The target is an ANTAR domain-containing protein from an unclassified Streptomyces, and the sequence used may represent just one domain of it. Its binding site combined a largely nonpolar helical face with an adjoining loop and two helical stretches nearer the C terminus.

Target sequence: MSEDHDLVEKITALHEEVARLRLAVASDAVVDQAIGVVITLGTLRPEEGWEVLQAVARQTGTKLLDVADHLVRWAHSGWLPDTLEQALDAALTRDAR

Starting minibinder, 75 residues: SKRVSMKKFRKMFKAVYETVEENAGLPKEELYRLGREAFFKALYADDDDDDGDPEILYENATAVTTIVLHWLGLL

Modelled complex:
């Protein structure tokens, strides 16, 4: 067995992990902001907002990050796709129970 | 809990945004204080009877101010 081959594999794995962590941090910032939008709309706690965001993604078949991006952009621009708006309204109504 | 309409949310967001932007040179602690103040002023401006949990509303105000700071490049 070559120890040089094992070291190259470890270095490669570390570089990939660093790349994944950087993407996770950027993605978490947008998702955290989207949770802020949702919890303000519903007067919710953060964990409830995260559940609402996930429900919207599931109902619309839209990636969680794309839903989050739309919501954060909507806060400034005022436009949200009708399908996302309808799913959000349904999810917020369900949590009012 | 009583929901905030999307129209009302955008009024509140705009109020926070304008307040923070006007004071962008101040320290972040002051920007959060002013942003929360603007949030609550807008929340109660339309004669809404909202008896929401004060802790939740404070967290909401902080969250909106954080979004505004990110949008303005101050965070």
């Amino acid at each position: 067995m070559s120890e040089d081959h094992d070291l190259v594999e470890k270095i490669t794995a570390l570089h990939e992990e660093v790349a994944r962590l950087r993407l996770a941090v950027a993605s978490d910032a947008v998702v955290d902001q989207a949770i802020g939008v949702v919890i303000t709309l519903g007067t919710l706690r953060p964990e409830e907002g995260w559940e609402v965001l996930q429900a919207v993604a599931r109902q619309t078949g839209t990636k969680l990050l794309d839903v989050a991006d739309h919501l954060v952009r909507w806060a400034h621009s005022g436009w949200l796709p009708d399908t996302l708006e309808q799913a959000l309204d349904a999810a917020l109504t369900r949590d009012a129970r | 809990s009583k929901r905030v309409s999307m129209k009302k949310f955008r009024k509140m967001f705009k109020a926070v945004y304008e307040t923070v932007e006007e004071n962008a040179g101040l320290p972040k602690e002051e920007l959060y204080r002013l942003g929360r103040e603007a949030f609550f002023k807008a929340l109660y401006a339309d004669d809404d009877d909202d008896d929401g949990d004060p802790e939740i509303l404070y967290e909401n105000a902080t969250a909106v101010t954080t979004i505004v700071l990110h949008w303005l490049g101050l965070l």

Nothing was tested at the bench: all structures and effects on binding described here are computed predictions.

The starting binder laid its N-terminal loop along target L41 and T43, with R3 reaching target D89, L92 and T93. Its first helix covered target V37, T40, L41 and W74 to H76, while its third ran past target Q33 to R45. Each mutant was made from, and compared with, the current lead, initially this starting design.

## Mutant 1: I56->L

I56->L ranked far lower than the starting design. In the binder's third helix, I56 had packed against target T43, L44 and R45, whereas the leucine mutant gave no reliable docked structure. The two side chains have the same volume but branch at different carbons, so shape may have mattered here.

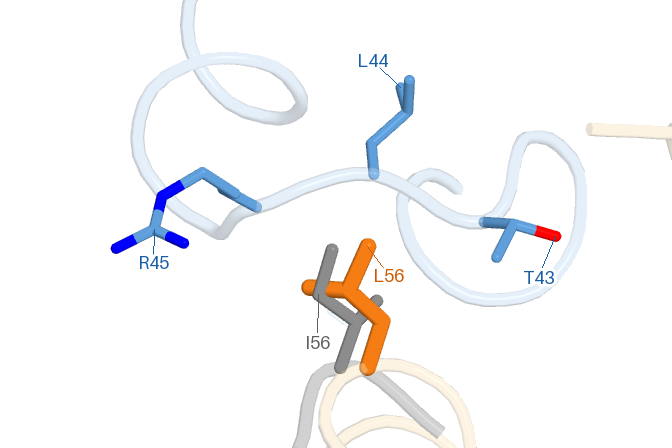
Binder I56->L beside target T43, L44 and R45, with the old side chain gray, the new one orange and target residues blue. Dashes in these pictures mark polar contacts in a single prediction; a bond that most other predictions lack is treated as absent in the text.

## Mutant 2: W71->R

With W71->R, the modelled interaction got much stronger. The tryptophan, near the end of the third helix, had rested on target V72 and H76. Arginine gave up V72 but both packed against H76 and hydrogen-bonded to it, while binder I67 lost touch with target G36. A flexible polar side chain probably suited this histidine better than a bulky indole. This mutant became the current lead.

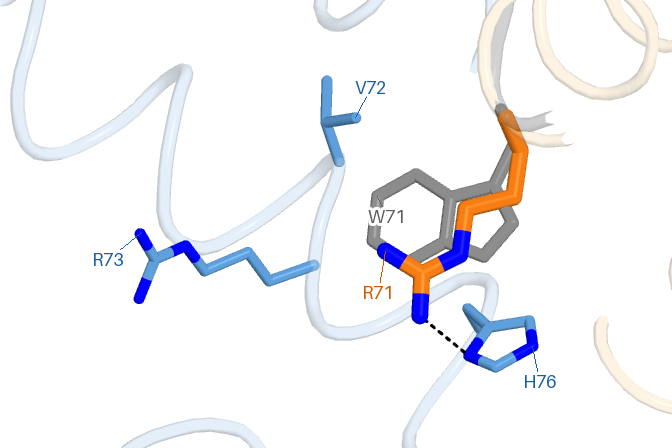
Binder W71->R with target V72, R73 and H76.

## Mutant 3: R3->I

R3->I was predicted to be highly damaging. From the N-terminal loop, arginine had formed a salt bridge with target D89, hydrogen-bonded to target T93 and lain against target L92. Isoleucine kept only the L92 contact, suggesting that nonpolar packing alone was not enough on this helix.

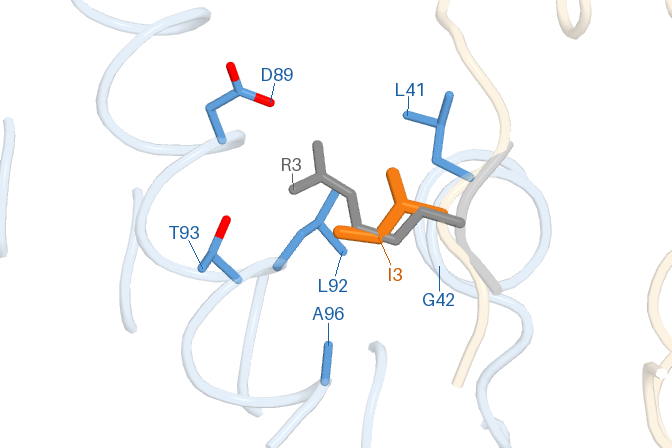
Binder R3->I with target residues including D89, L92 and T93.

## Mutant 4: F9->A

The replacement F9->A was predicted to impair binding severely. F9 projected from the first helix into a mostly hydrophobic patch formed by target V37, T40, L41, W74 and A75. With alanine, the binder could not be placed with confidence. A methyl group presumably left most of that patch uncovered.

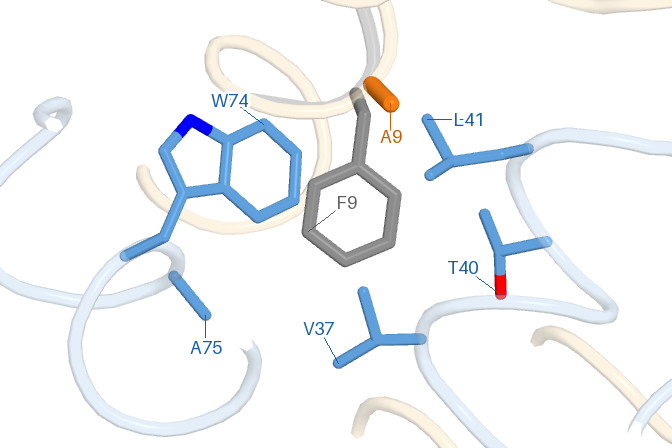
Binder F9->A with target V37, T40, L41, W74 and A75.

## Mutant 5: I56->L

I56->L, now made in the lead carrying R71, ranked far lower. This time a docked structure was obtained, in which leucine retained target T43 and R45 but missed target L44. The agreement between the two backgrounds suggested that isoleucine's beta-branched shape fitted this loop better.

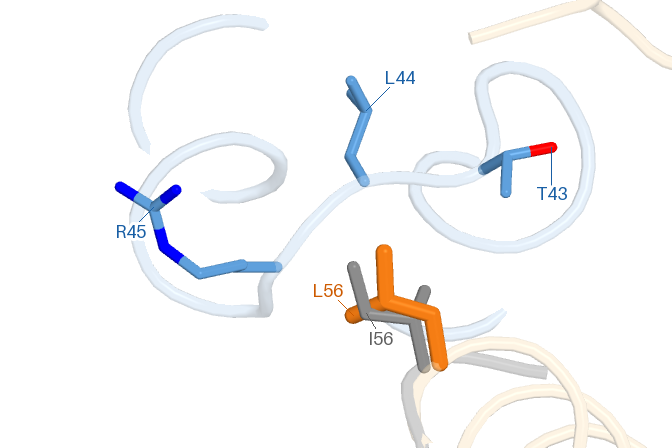
Binder I56->L with target T43, L44 and R45.

## Mutant 6: I67->N

The modelled interaction became much weaker with I67->N. Isoleucine in the third helix had packed on target Q33, and the asparagine mutant had no dependable binding mode. Although glutamine can pair with another amide, this position probably needed nonpolar bulk. Asparagine is also a poorer helix former.

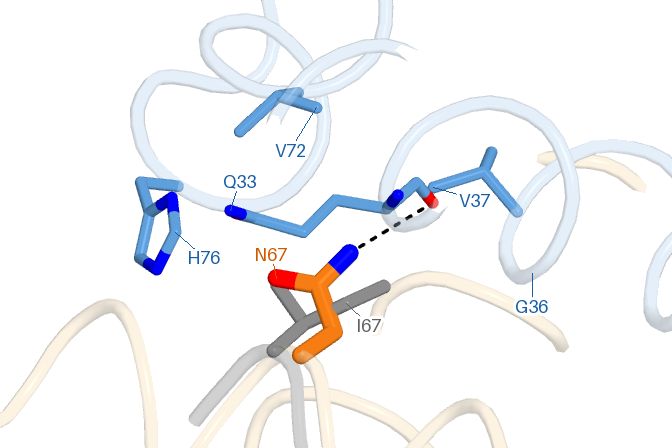
Binder I67->N with target residues including Q33, G36 and V37.

## Mutant 7: K2->L

K2->L ranked well below the current lead, by a large margin. Both lysine and leucine hydrogen-bonded to target T43 through the binder's backbone, so the contacts did not explain the loss.

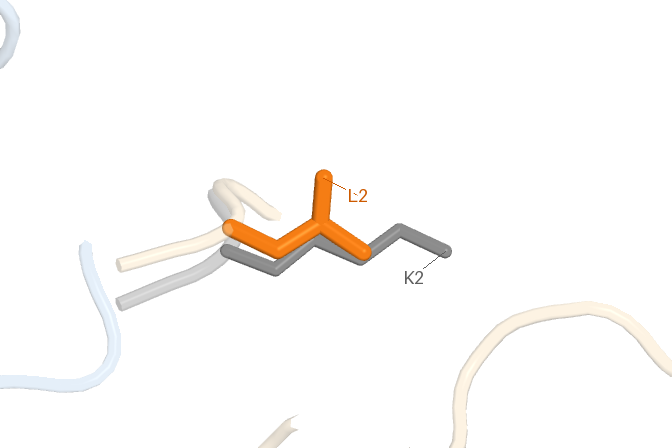
Binder K2->L, with no target residue near enough to be drawn.

## Mutant 8: V4->I

V4->I was predicted to improve binding. Valine in the N-terminal loop had packed on target L41 and shared a main-chain hydrogen bond with it. Isoleucine preserved that bond and packed on target T40 instead. Its extra carbon may have fitted the end of the target helix better without disturbing the backbone pairing. The current lead now carried W71->R/V4->I.

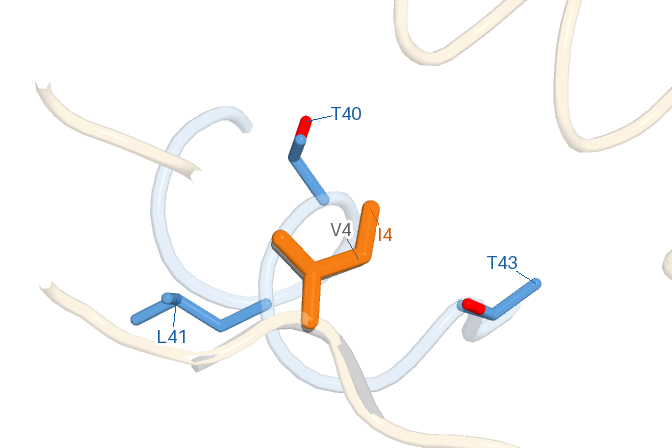
Binder V4->I with target T40, L41 and T43.

## Mutant 9: N60->Q

For N60->Q, the prediction was a sharp loss of binding. Asparagine in the third helix had hydrogen-bonded to the backbone of target I39 and packed against target I39 and T40. Glutamine did the same, but binder Y17 lost its contact with target H76. The local contacts offered no explanation, though accommodating a longer side chain may have shifted the binder.

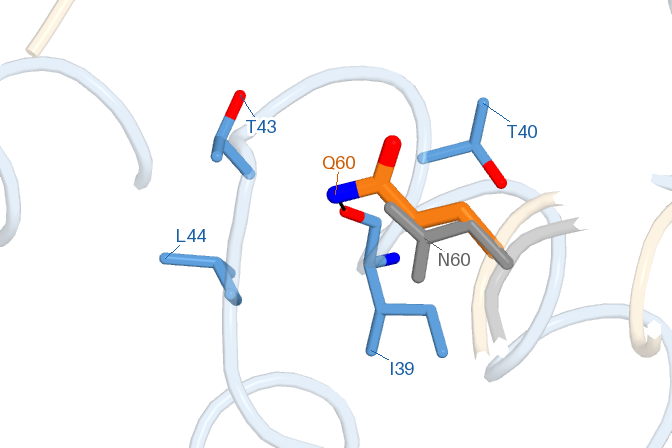
Binder N60->Q with target I39, T40, T43 and L44.

## Mutant 10: F9->N

F9->N was predicted to be very damaging. The phenyl ring had spanned target V37, T40, L41, W74 and A75, and with asparagine no convincing complex emerged. A small amide would cover little of this patch and would be costly to strip of water.

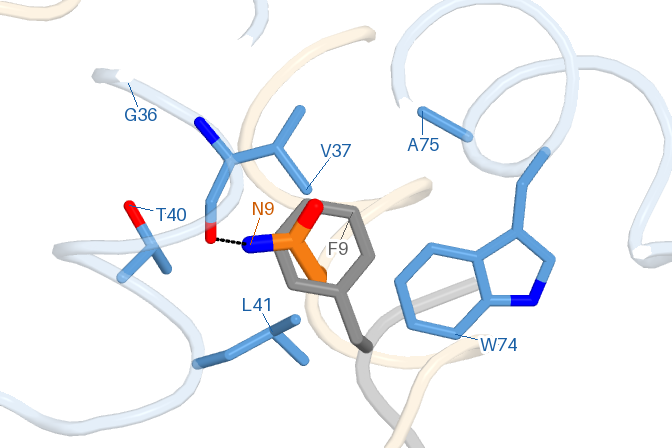
Binder F9->N with target residues including V37, L41 and W74.

## Mutant 11: F9->Y

Replacing the same residue with tyrosine, F9->Y, made the modelled interaction much weaker. The ring still met target V37, T40, L41 and W74 but lost target A75, while binder I67 regained target G36. The added hydroxyl found no hydrogen-bonding partner on the target. Together with alanine and asparagine, this pointed to a site selective for both size and nonpolar character.

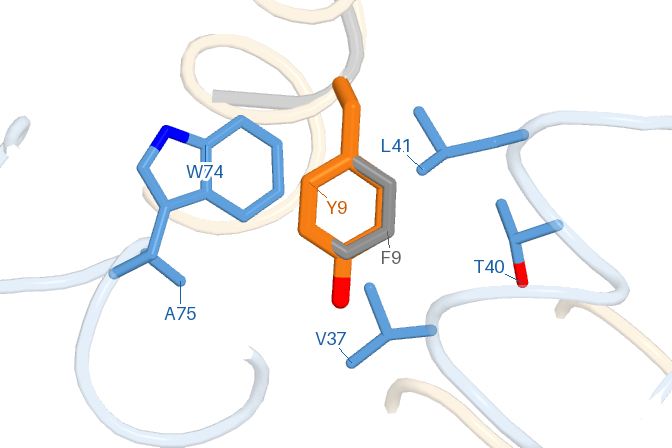
Binder F9->Y with target V37, T40, L41, W74 and A75.

## Mutant 12: N60->K

N60->K ranked far lower. In place of asparagine's hydrogen bond to the target I39 backbone and its packing on target I39 and T40, there was no trustworthy docked arrangement. Lysine and glutamine are both longer than asparagine, so limited room was a plausible common cause, with lysine's charge perhaps an added burden.

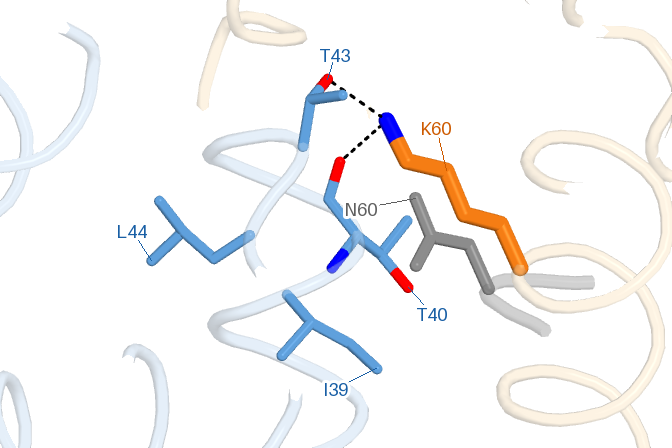
Binder N60->K with target I39, T40, T43 and L44.

## Mutant 13: F13->E

F13->E was predicted to impair binding. Phenylalanine in the first helix had lain on target A75 and H76, which glutamate only grazed. Elsewhere, binder M6 traded target E85 for L41 and A75, and binder N60 gained a hydrogen bond to the target L44 backbone. Binder I4 lost target T40, and binder F9 lost target W74. Removing the ring apparently let the interface resettle less favorably.

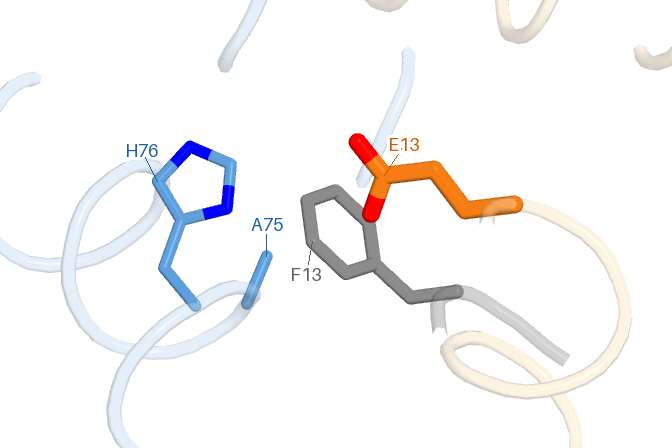
Binder F13->E with target A75 and H76.

## Mutant 14: A63->G

The modelled interaction weakened greatly with A63->G. The alanine methyl in the third helix had sat against target G36, where the absence of a side chain allows a close approach. Glycine made no persistent target contact, and binder R71 stopped packing on target H76. Both the missing methyl and glycine's tendency to loosen helices could have contributed.

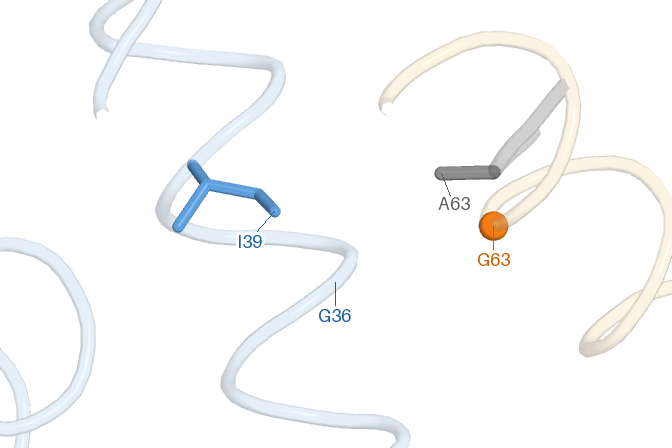
Binder A63->G with target G36 and I39.

## Mutant 15: I56->K

I56->K was predicted to impair binding heavily. Lysine touched target T43 and R45, as isoleucine did in the current lead, but brought a positive charge close to R45. Repulsion was a likely factor. Since neutral leucine had also fared badly, loss of the beta-branched shape may have mattered too.

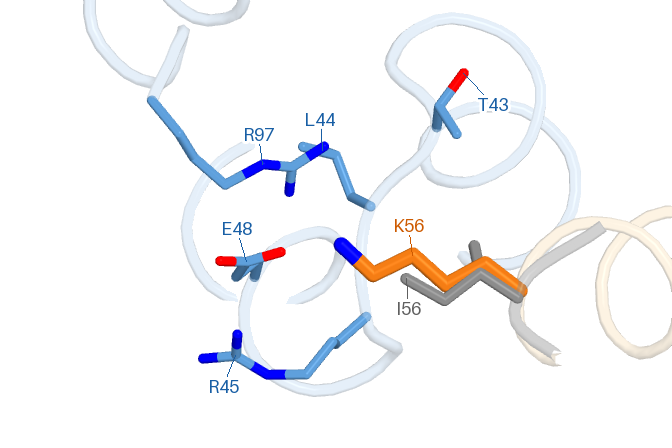
Binder I56->K with target residues including T43, L44 and R45.

## Mutant 16: F13->Y

F13->Y was predicted to be advantageous. Tyrosine kept the ring's packing on target A75 and H76 and added a hydrogen bond to H76. Meanwhile, binder R71 lost its own bond to that histidine, and binder I56 lost contact with target R45. Set beside the glutamate result, this suggested that a polar group helped here provided the ring remained. The current lead became W71->R/V4->I/F13->Y.

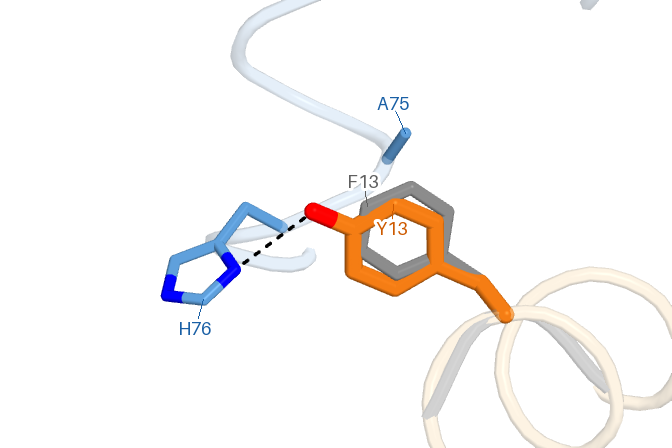
Binder F13->Y with target A75 and H76.

## Mutant 17: V64->Y

The V64->Y mutant ranked far below the current lead. Valine in the third helix had packed on target T40, and with tyrosine the docking became too uncertain to interpret. Binder F9, F39 and N60 also gathered around that threonine, so there was probably no room for another ring.

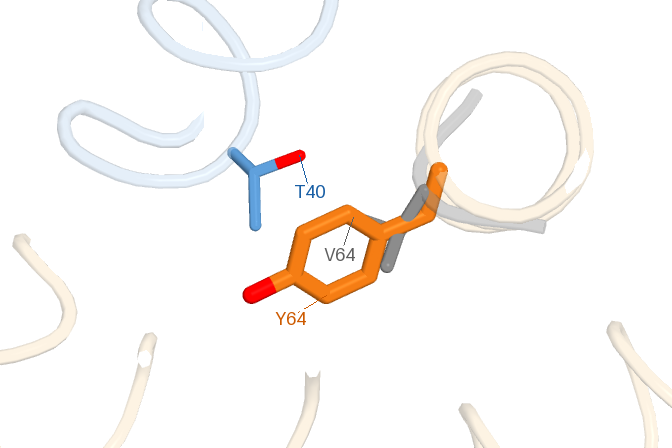
Binder V64->Y with target T40.

## Mutant 18: R3->H

R3->H was predicted to be tolerated, ranking about level with the current lead. Histidine gave up the salt bridge to target D89 and the hydrogen bond to target T93. It instead bonded to the backbone of target L92 and packed on target L92 and A96. The salt bridge therefore seemed dispensable, and what distinguished arginine and histidine from isoleucine was probably a polar attachment to this helix. The lead kept R3.

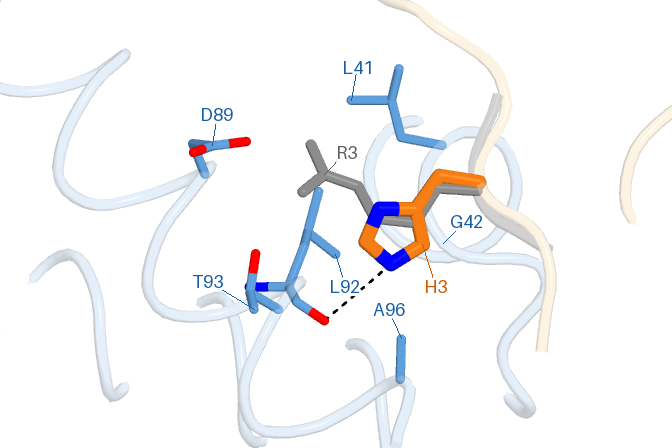
Binder R3->H with target residues including D89, L92, T93 and A96.

## Mutant 19: I4->R

I4->R left the modelled interaction essentially unchanged. In the current lead, isoleucine's only steady contact was its main-chain hydrogen bond with target L41. Arginine retained it, packed on L41, and added hydrogen bonds to target T43 and the target T40 backbone. The cost of desolvating and ordering arginine may have offset those gains. The lead kept I4.

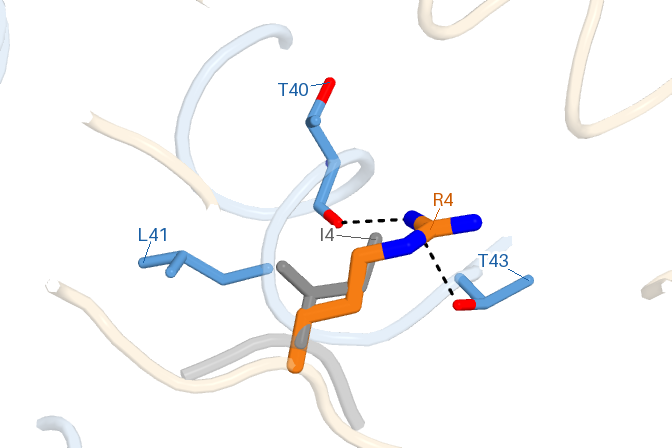
Binder I4->R with target T40, L41 and T43.

## The resulting design

The best design carried W71->R/V4->I/F13->Y. It ranked far higher than the start, and its interface was predicted with confidence.

Final sequence: SKRISMKKFRKMYKAVYETVEENAGLPKEELYRLGREAFFKALYADDDDDDGDPEILYENATAVTTIVLHRLGLL

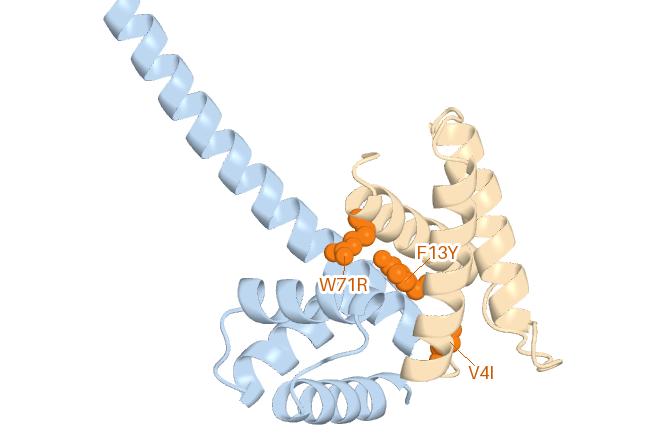
The whole final complex, with the target pale blue, the binder pale orange and the side chains that differ from the start as orange spheres.

## What this target wants from a binder

The predictions favored a closely fitted, mostly nonpolar core. Binder position 9 needed phenylalanine over target V37, T40, L41, W74 and A75. Along the third helix, the preferred residues were I56 at the target loop, a short amide at N60 bonding to the target I39 backbone, A63 against target G36, compact V64 on target T40 and I67 on target Q33. Binder M6, R10, Y17, F39, E59 and H70 also contacted the target but were never varied.

The predicted gains came around this core. Near target H76, the models favored arginine over tryptophan at binder position 71, and a ring able to hydrogen-bond at position 13. In the binder's N-terminal loop, position 4 paired its backbone with target L41 and did better with isoleucine than valine, with arginine about equal to isoleucine. Position 3 accepted arginine or histidine, each hydrogen-bonding to the target's C-terminal helix, and position 2 favored lysine over leucine for reasons that remained unclear.

The predictions argued against shrinking binder F9 or adding a hydroxyl to it, enlarging N60 or V64, removing the methyl of A63, and putting a purely nonpolar residue at position 3. They also disfavored glutamate at 13, asparagine at 67, and either leucine or a positive charge at 56, beside target R45.